# Designing a minibinder against ribosomal RNA large subunit methyltransferase H

The target is ribosomal RNA large subunit methyltransferase H from Saprospiraceae.

Target sequence: MEFQLWWTGKTAFKYLEDGIHDYKSRVGKMCRFTIHEFKGTKSIKNPELIMEMEENDMYKKLQKNDYVILLDEKGKKFTSQNFATEISRLQTLSNPRVTFVIGGAYGFSEKFKKNANYLLSFSDFTMSHQLIRLVFMEQLYRAFTIINNKPYHND

Starting binder: SEEEEREDARRLAAAVRAGDRAGVRRRAEEYSPLHALAMLVAVAEDIDEALRLWRIVVRTARERSEAEQYRRDPPSILRRIREALQ

Folding the sequences together gives this model.
């Protein structure tokens, strides 16, 4: 099973870049994992058009049988243990890959949400889409440490 | 950055004007037809030029299915993009 993480636009802060890189390296030792960064549209200011362009770029890269999970505030919530169970379940799918998508500042259109397999949330708190990149990477690493019985998660 | 985005758009436009089909294909791989149109509108002299360049990009990159919707209603899409670039 291949896991992918998609977002639009460069990571804005060095400390986020460094953290994401570190966790990506660790996760990559435990599964096939790639990050894809789409080019942004900062010259365009209209939120609906920004969302449409971001989603159209993603549709171009999506494959027919991709299993798509969107990170959204109102998505399903997991404990670290239940997220590890969910990652194990995802690894058993017949789909060619599982693609996690972080939305831009304006989130996702209703159509894009409807076409996804489900929505995932890490907190009831609002977090920036930049910070969620790092949070996702840490939580994915933690899930794999639980799956593989590696020391990291205490609970 | 916005500067990097505009420079990418200028390079795409330049590749089209030069007849560099391989260069157009390489640059267009990263963008949907809608995104490519927005880029060209941002750097072209006028909308008619943006459309002319864009049609070449779509043909060269073989982006036929998505672009067909635009060809049926170009004034609506162009208006939305023009407003968004203000």
């Amino acid at each position: 099973m291949e896991f992918q993480l998609w977002w639009t636009g460069k990571t804005a802060f060095k400390y986020l870049e460094d953290g994401i890189h570190d966790y990506k390296s660790r996760v990559g030792k435990m599964c096939r994992f790639t990050i894809h960064e789409f080019k942004g549209t900062k010259s365009i200011k209209n939120p609906e058009l920004i969302m449409e362009m971001e989603e159209n770029d993603m549709y171009k890269k999506l494959q027919k049988n991709d299993y798509v999970i969107l990170l959204d505030e109102k998505g399903k919530k997991f404990t670290s243990q239940n997220f590890a169970t969910e990652i194990s379940r995802l690894q058993t799918l017949s789909n060619p890959r599982v693609t996690f998508v972080i939305g831009g500042a304006y989130g996702f259109s209703e159509k894009f949400k409807k076409n996804a397999n489900y929505l995932l949330s890490f907190s009831d708190f609002t977090m920036s889409h930049q910070l969620i990149r790092l949070v996702f990477m840490e939580q994915l690493y933690r899930a794999f440490t639980i799956i593989n019985n590696k020391p990291y998660h205490n609970d | 950055s916005e500067e990097e985005e505009r420079e990418d758009a200028r390079r795409l436009a330049a590749a089209v004007r030069a007849g560099d089909r391989a260069g157009v294909r390489r640059r267009a791989e990263e963008y949907s037809p809608l995104h490519a149109l927005a880029m060209l509108v941002a750097v072209a002299e006028d909308i008619d030029e943006a459309l002319r360049l864009w049609r070449i990009v779509v043909r060269t990159a073989r982006e036929r299915s998505e672009a067909e919707q635009y060809r049926r209603d170009p004034p609506s899409i162009l208006r939305r993009i023009r407003e968004a670039l203000q």

All structures and outcomes here are a model's predictions, with none measured in a laboratory.

## Design 1

Q: What does Glu49→Ala, in the binder's fourth helix, do to the starting design?

A: It is predicted to be very harmful. Glu49 has no stable contact with the target, yet with alanine the model cannot place the binder confidently. The contacts do not explain this, and the starting design remains the current lead.

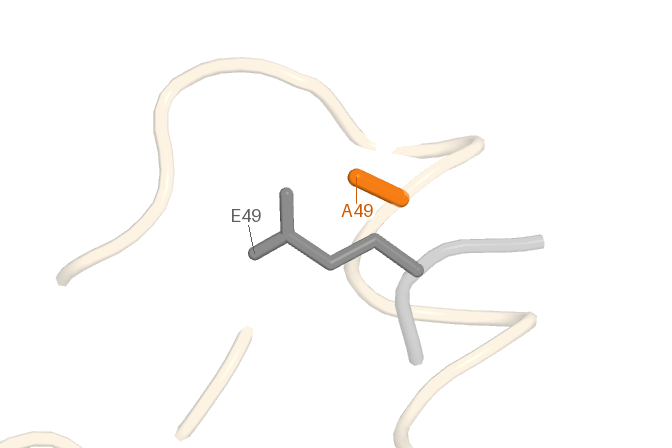
Glu49→Ala overlaid on the earlier pose, with the old side chain gray and the new one orange; target residues, blue in these close-ups, are too distant to appear. In every panel, a dashed line is a polar contact in that particular model; some don't hold up in repeat predictions, and the text doesn't count them.

## Design 2

Q: How does Glu7→Arg fare in the binder's first helix?

A: The charge reversal is predicted to be harmless, though no improvement. Neither side chain holds on to the target, which may be why the position tolerates it. Glu7 stays.

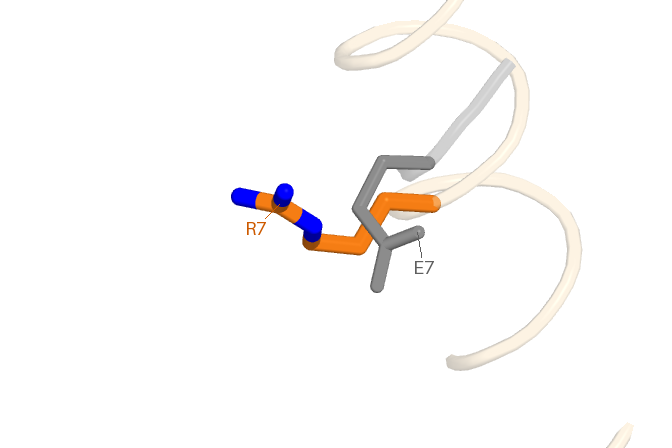
Glu7→Arg, with no target residue close enough to draw.

## Design 3

Q: What about Arg11→Ala, one turn further along?

A: This is predicted to be helpful, and the design becomes the current lead. Neither residue engages the target, but the binder's Glu5 gains a further hydrogen bond to target Ser43. Removing a long, positive side chain may help this helix settle against that lysine-rich loop.

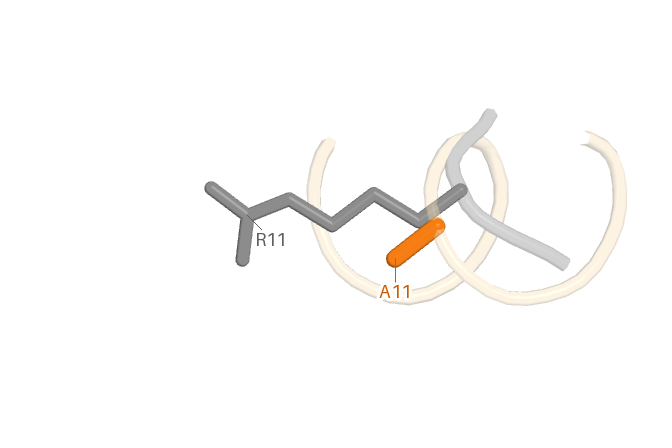
Arg11→Ala, with no target residue nearby.

## Design 4

Q: What follows from Glu63→Lys in the binder's fifth helix?

A: The prediction is harmful, so Glu63 stays. The glutamate rests against target Lys60 and forms a salt bridge with it, whereas lysine makes no lasting contact, plausibly because like charges repel. The binder's Glu4 gains a salt bridge to target Lys10, but its Glu2 and Glu5 lose contacts with target Ser43, and its Glu30 stops packing against target Lys39.

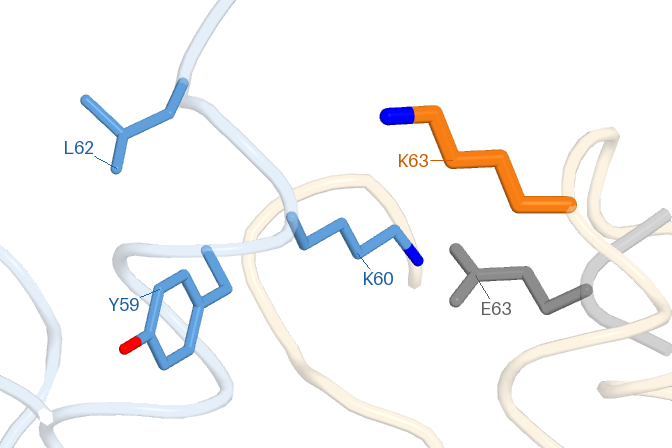
Glu63→Lys beside target Tyr59, Lys60 and Leu62.

## Design 5

Q: How does the binder respond to Glu29→Lys in its second helix?

A: The substitution is predicted to be severely harmful and is dropped. Glu29 only grazes target Lys60, but without it no reliable binding arrangement emerges. A negative charge near that lysine may matter even without a firm salt bridge.

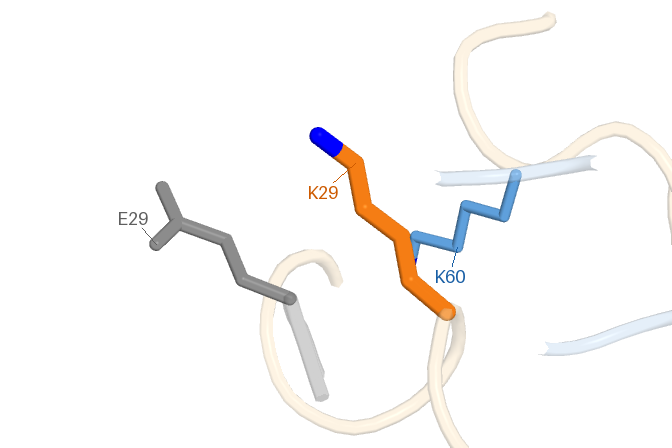
Glu29→Lys overlaid on the earlier pose, near target Lys60.

## Design 6

Q: And Arg26→Glu, in the same helix?

A: Predicted to be helpful, it joins Ala11 in the current lead. Position 26 makes no stable target contact before or after. Elsewhere, a salt bridge forms between binder Glu4 and target Lys10, while that between binder Asp8 and target Lys39 disappears. A more negative binder may suit this lysine-rich surface, although the indifference to Glu7→Arg suggests that location matters.

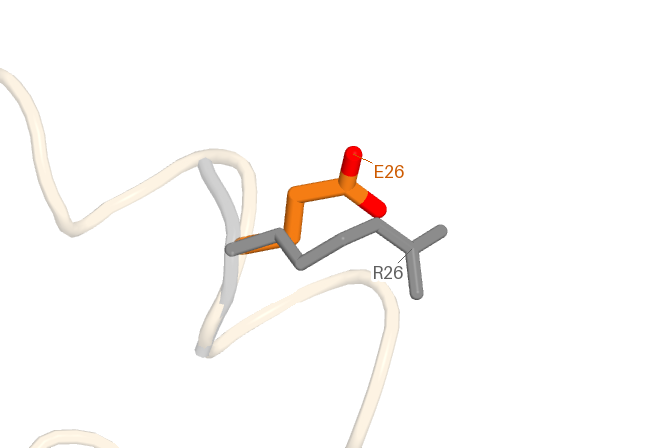
Arg26→Glu, with no target residue within drawing distance.

## Design 7

Q: What does Arg62→Phe do in the loop before the binder's fifth helix?

A: It is predicted to be harmful, and Arg62 stays. Unlike the arginine, the ring lies against target Lys60, and binder Asp8 regains its salt bridge to target Lys39. However, Lys60 loses its backbone hydrogen bond with binder Ala28 and both its packing and salt bridge with binder Glu63. The new contact seems to disturb better ones.

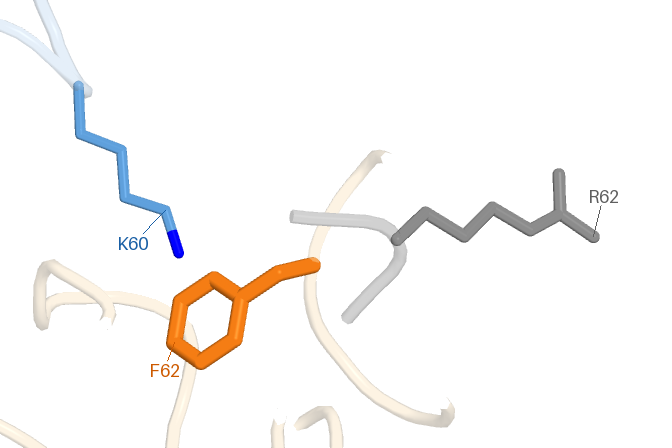
Arg62→Phe next to target Lys60.

## Design 8

Q: How does Glu66→Gln fare in the binder's fifth helix?

A: The model predicts it to be very helpful, making this the current lead. Glu66 only brushes target Asn56, while glutamine settles against target Lys60 without displacing other contacts. The neutral amide is similar in size and may sit more comfortably near the target's acidic Glu52 and Asp57.

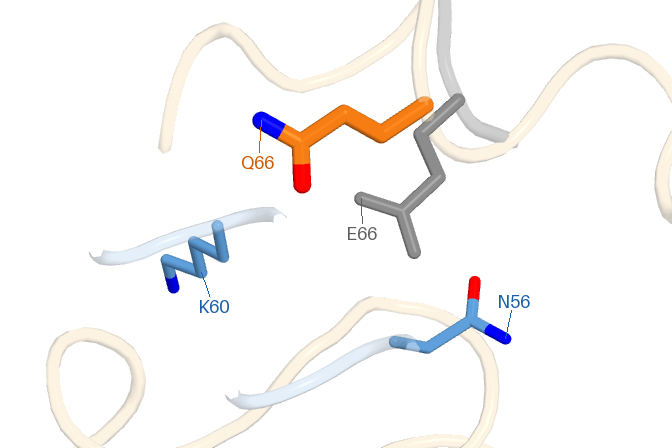
Glu66→Gln with target Asn56 and Lys60.

## Design 9

Q: With Gln66 in place, what does Arg62→Phe do?

A: Here it is predicted to be very harmful, and is again left out. The ring reaches target Lys60 as before, binder Glu29 gains a backbone hydrogen bond to that lysine, and binder Asp8 pairs with target Lys39. But binder Glu2 loses its hold on target Ser43 and Lys45, and binder Glu5 its bond to the Ser43 backbone. In both settings, the ring appears to cost established contacts.

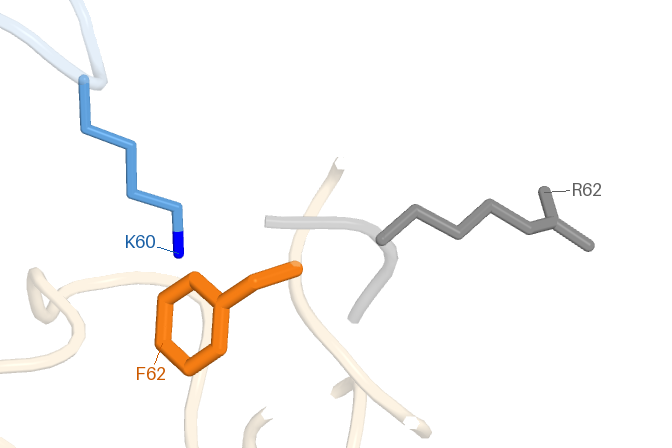
Arg62→Phe in the Gln66 design, beside target Lys60.

## Design 10

Q: What comes of Ala28→Leu in the binder's second helix?

A: A strongly harmful effect is predicted, so Ala28 stays. Its backbone hydrogen-bonds to target Lys60, whereas the leucine design has no dependable placement. Leucine offers the same backbone atoms, so its bulk is the likelier problem.

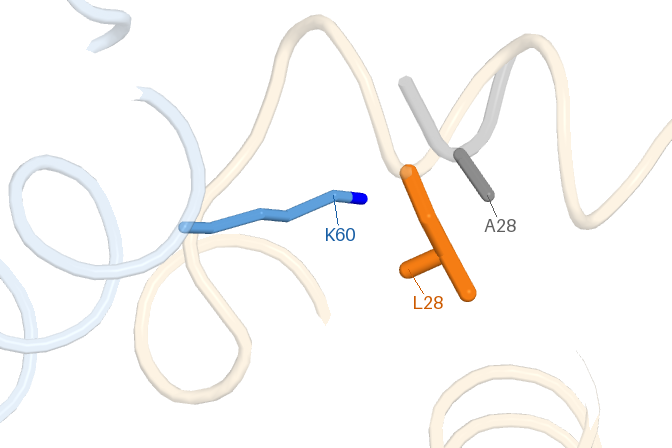
Ala28→Leu overlaid on the earlier pose, near target Lys60.

## Design 11

Q: What about Ser32→Arg, in the loop before the binder's third helix?

A: This is predicted to be very harmful and is discarded. Ser32 nestles against target Asn56 and Asp57, hydrogen-bonding to Asp57 through both backbone and side chain. With arginine, the model finds no convincing complex. Arginine can pair with aspartate, but is probably too large for this close approach.

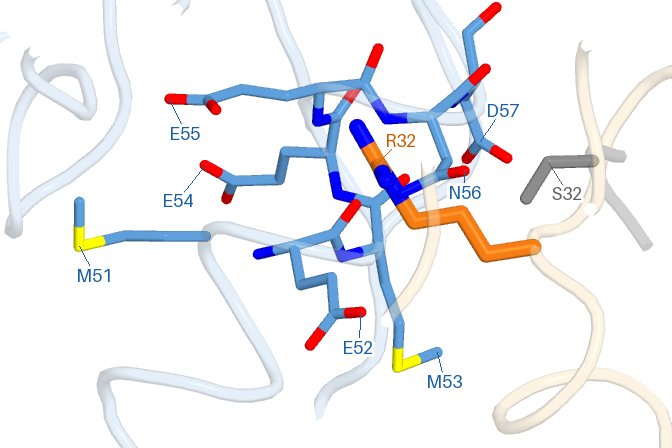
Ser32→Arg overlaid on the earlier pose, beside target residues Met51 through Asp57.

## Design 12

Q: How does Glu29→Ile fare in the binder's second helix?

A: It is predicted to be highly harmful, and Glu29 stays. As with lysine, the light touch on target Lys60 gives way to an uncertain placement of the whole binder. Since neutral and positive replacements both fare badly, losing the glutamate itself seems to be the problem.

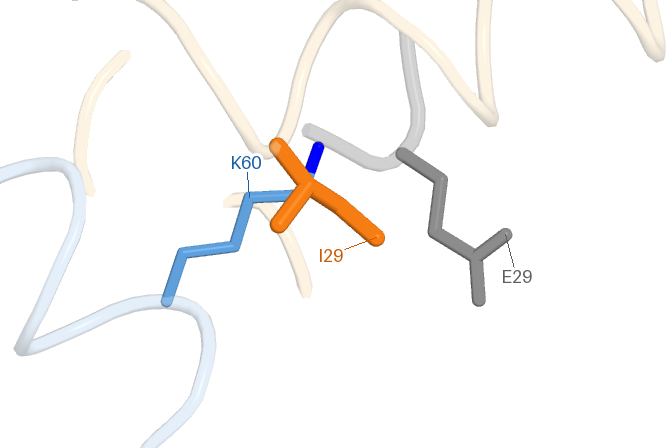
Glu29→Ile overlaid on the earlier pose, near target Lys60.

## Design 13

Q: What does Leu34→Phe do in the binder's third helix?

A: The prediction is very harmful, so Leu34 is kept. Leucine fits against target Leu49, Glu52 and Met53, while phenylalanine misses Leu49. Binder Ala38 also leaves target Met53, binder His35 leaves target Lys39, and binder Glu2 loses its salt bridge to target Lys45. The rigid ring may wedge the surfaces apart.

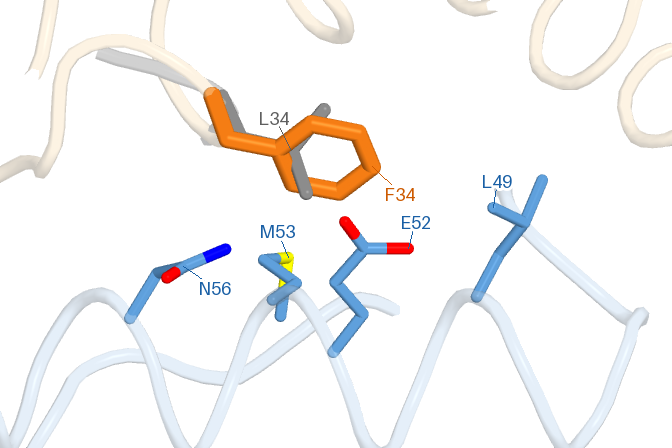
Leu34→Phe among target Leu49, Glu52, Met53 and Asn56.

## Design 14

Q: What is the effect of Gln69→Met in the binder's fifth helix?

A: Methionine is predicted to be very harmful and is not adopted. Gln69 lightly touches target Glu52; methionine has no lasting contact, though binder Glu29 gains a backbone hydrogen bond to target Lys60. A polar residue may suit this acidic neighbor better, but the contacts hardly explain so large an effect.

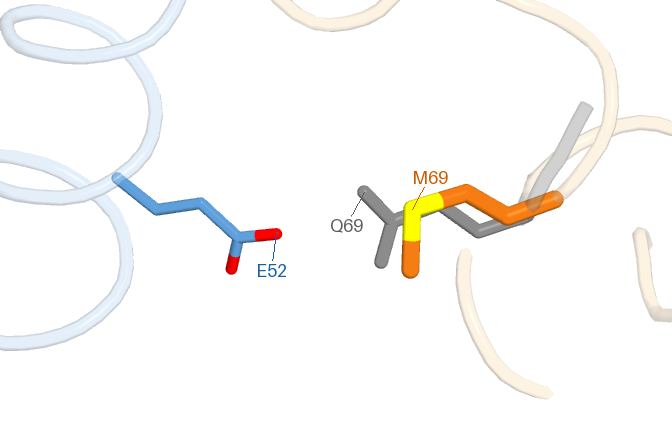
Gln69→Met near target Glu52.

## Design 15

Q: How does Ile81→Met fare in the binder's sixth helix?

A: It is predicted to be strongly harmful, leaving the current lead unchanged. Both residues just skim target Leu49. Binder Glu2 loses its salt bridge to target Lys45, while binder Asp8, Glu29 and Gln66 gain polar contacts with target Lys39, Lys60 and Asn56, respectively. These shifts offer no clear explanation, though isoleucine may support the binder's own packing.

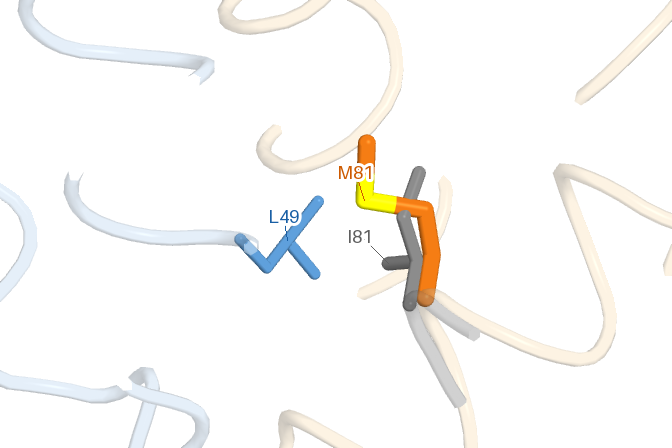
Ile81→Met near target Leu49.

## Design 16

Q: What happens with Glu63→Tyr in the binder's fifth helix?

A: The model predicts a very harmful effect, and Glu63 stays. Tyrosine still lies against target Lys60 but cannot form the salt bridge. Backbone hydrogen bonds to Lys60 from binder Ala28 and Tyr31 give way to one from Glu29, and binder Glu2 releases target Lys45. Together with Glu63→Lys, this suggests that the position needs its negative charge.

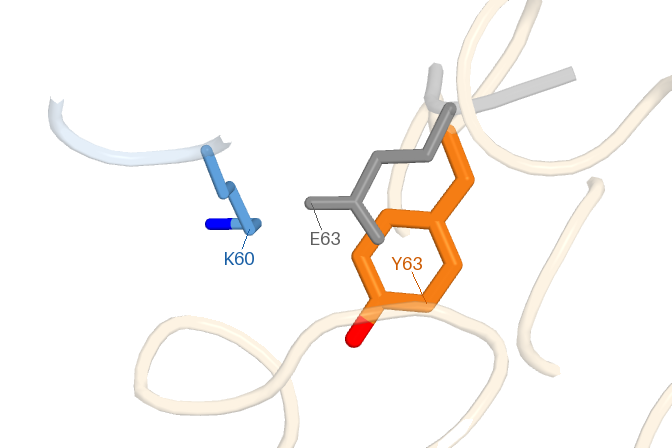
Glu63→Tyr beside target Lys60.

## Design 17

Q: What about Leu85→Gln, near the binder's C-terminus?

A: This is predicted to be very harmful and is set aside. Leucine covers target Ser43 and Ile44, but glutamine reaches only Ile44. New hydrogen bonds, from binder Glu29 to target Lys60 and from binder Gln66 to the backbone of target Asn56, do not compensate. A polar amide is probably a poorer partner for isoleucine.

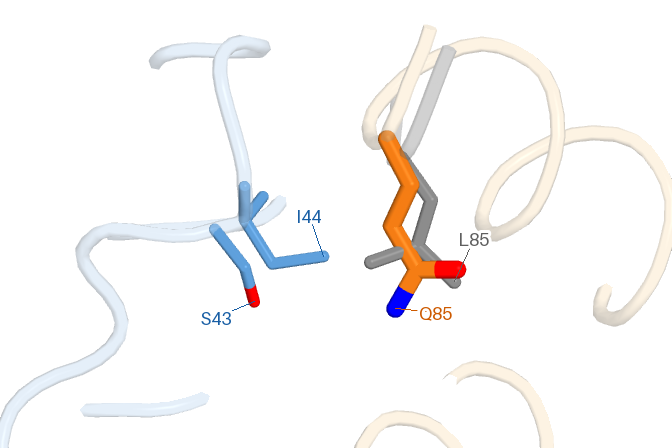
Leu85→Gln with target Ser43 and Ile44.

## Design 18

Q: What does Tyr70→Leu do in the binder's fifth helix?

A: It is predicted to be severely harmful, so Tyr70 stays. In the current lead, tyrosine both rests against target Glu52 and hydrogen-bonds to it. Leucine, shorter and without a hydroxyl, does neither, which probably accounts for the decline.

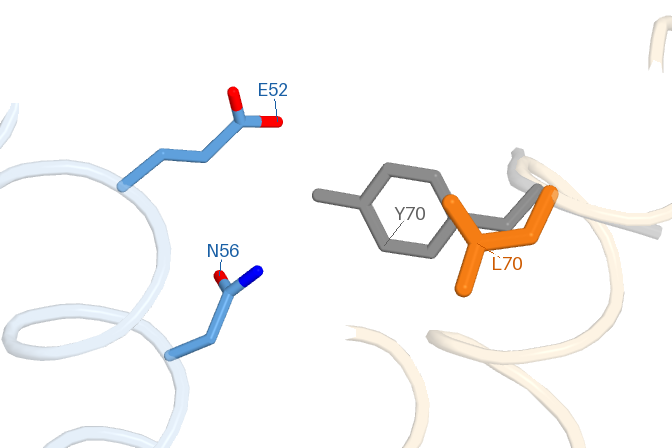
Tyr70→Leu near target Glu52 and Asn56.

## The resulting binder

Design 8 is the best overall, carrying Arg11→Ala, Arg26→Glu and Glu66→Gln. It is predicted to be far better than the start, with a confidently modelled interface.

Final binder: SEEEEREDARALAAAVRAGDRAGVRERAEEYSPLHALAMLVAVAEDIDEALRLWRIVVRTARERSQAEQYRRDPPSILRRIREALQ

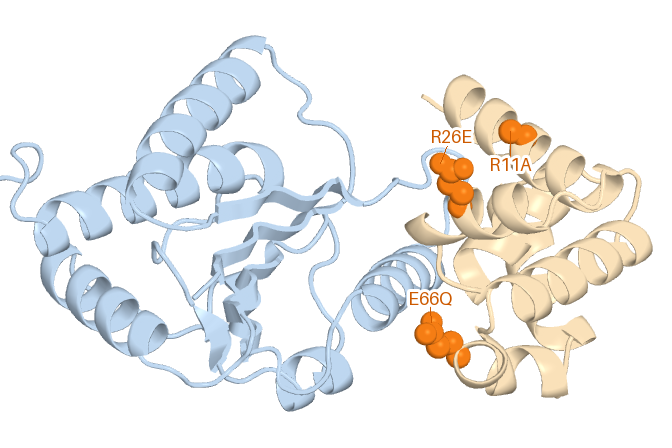
The final complex, with the target pale blue, the binder pale orange and the substituted side chains as orange spheres.

## What the predictions favor

Around target Lys60, the predictions favor an acidic binder Glu63, a neutral Gln66, a nearby Glu29 and a small Ala28, with the backbones of Ala28 and Tyr31 supplying hydrogen bonds. Along the same target helix, Asp57 takes hydrogen bonds from the binder's compact Ser32 and from His35. Binder Leu34 fits target Leu49 and Met53, with Ala38 alongside, while target Glu52 pairs with binder Tyr70 and Arg80.

The target loop from Thr41 to Lys45 is held by the binder's acidic Glu2 and Glu5, its Ala84 backbone and its hydrophobic Leu85. Binder Glu4 adds a salt bridge to target Lys10. Away from direct contact, the binder does better with Ala11 and Glu26 than with arginines.

The predictions argue against extra bulk at binder positions 28, 32 and 34, phenylalanine at 62, losing the acid at 29 or 63, and giving up Tyr70 or Leu85. Binder Glu49, Gln69 and Ile81 are also best left in place, even though they touch the target little or not at all.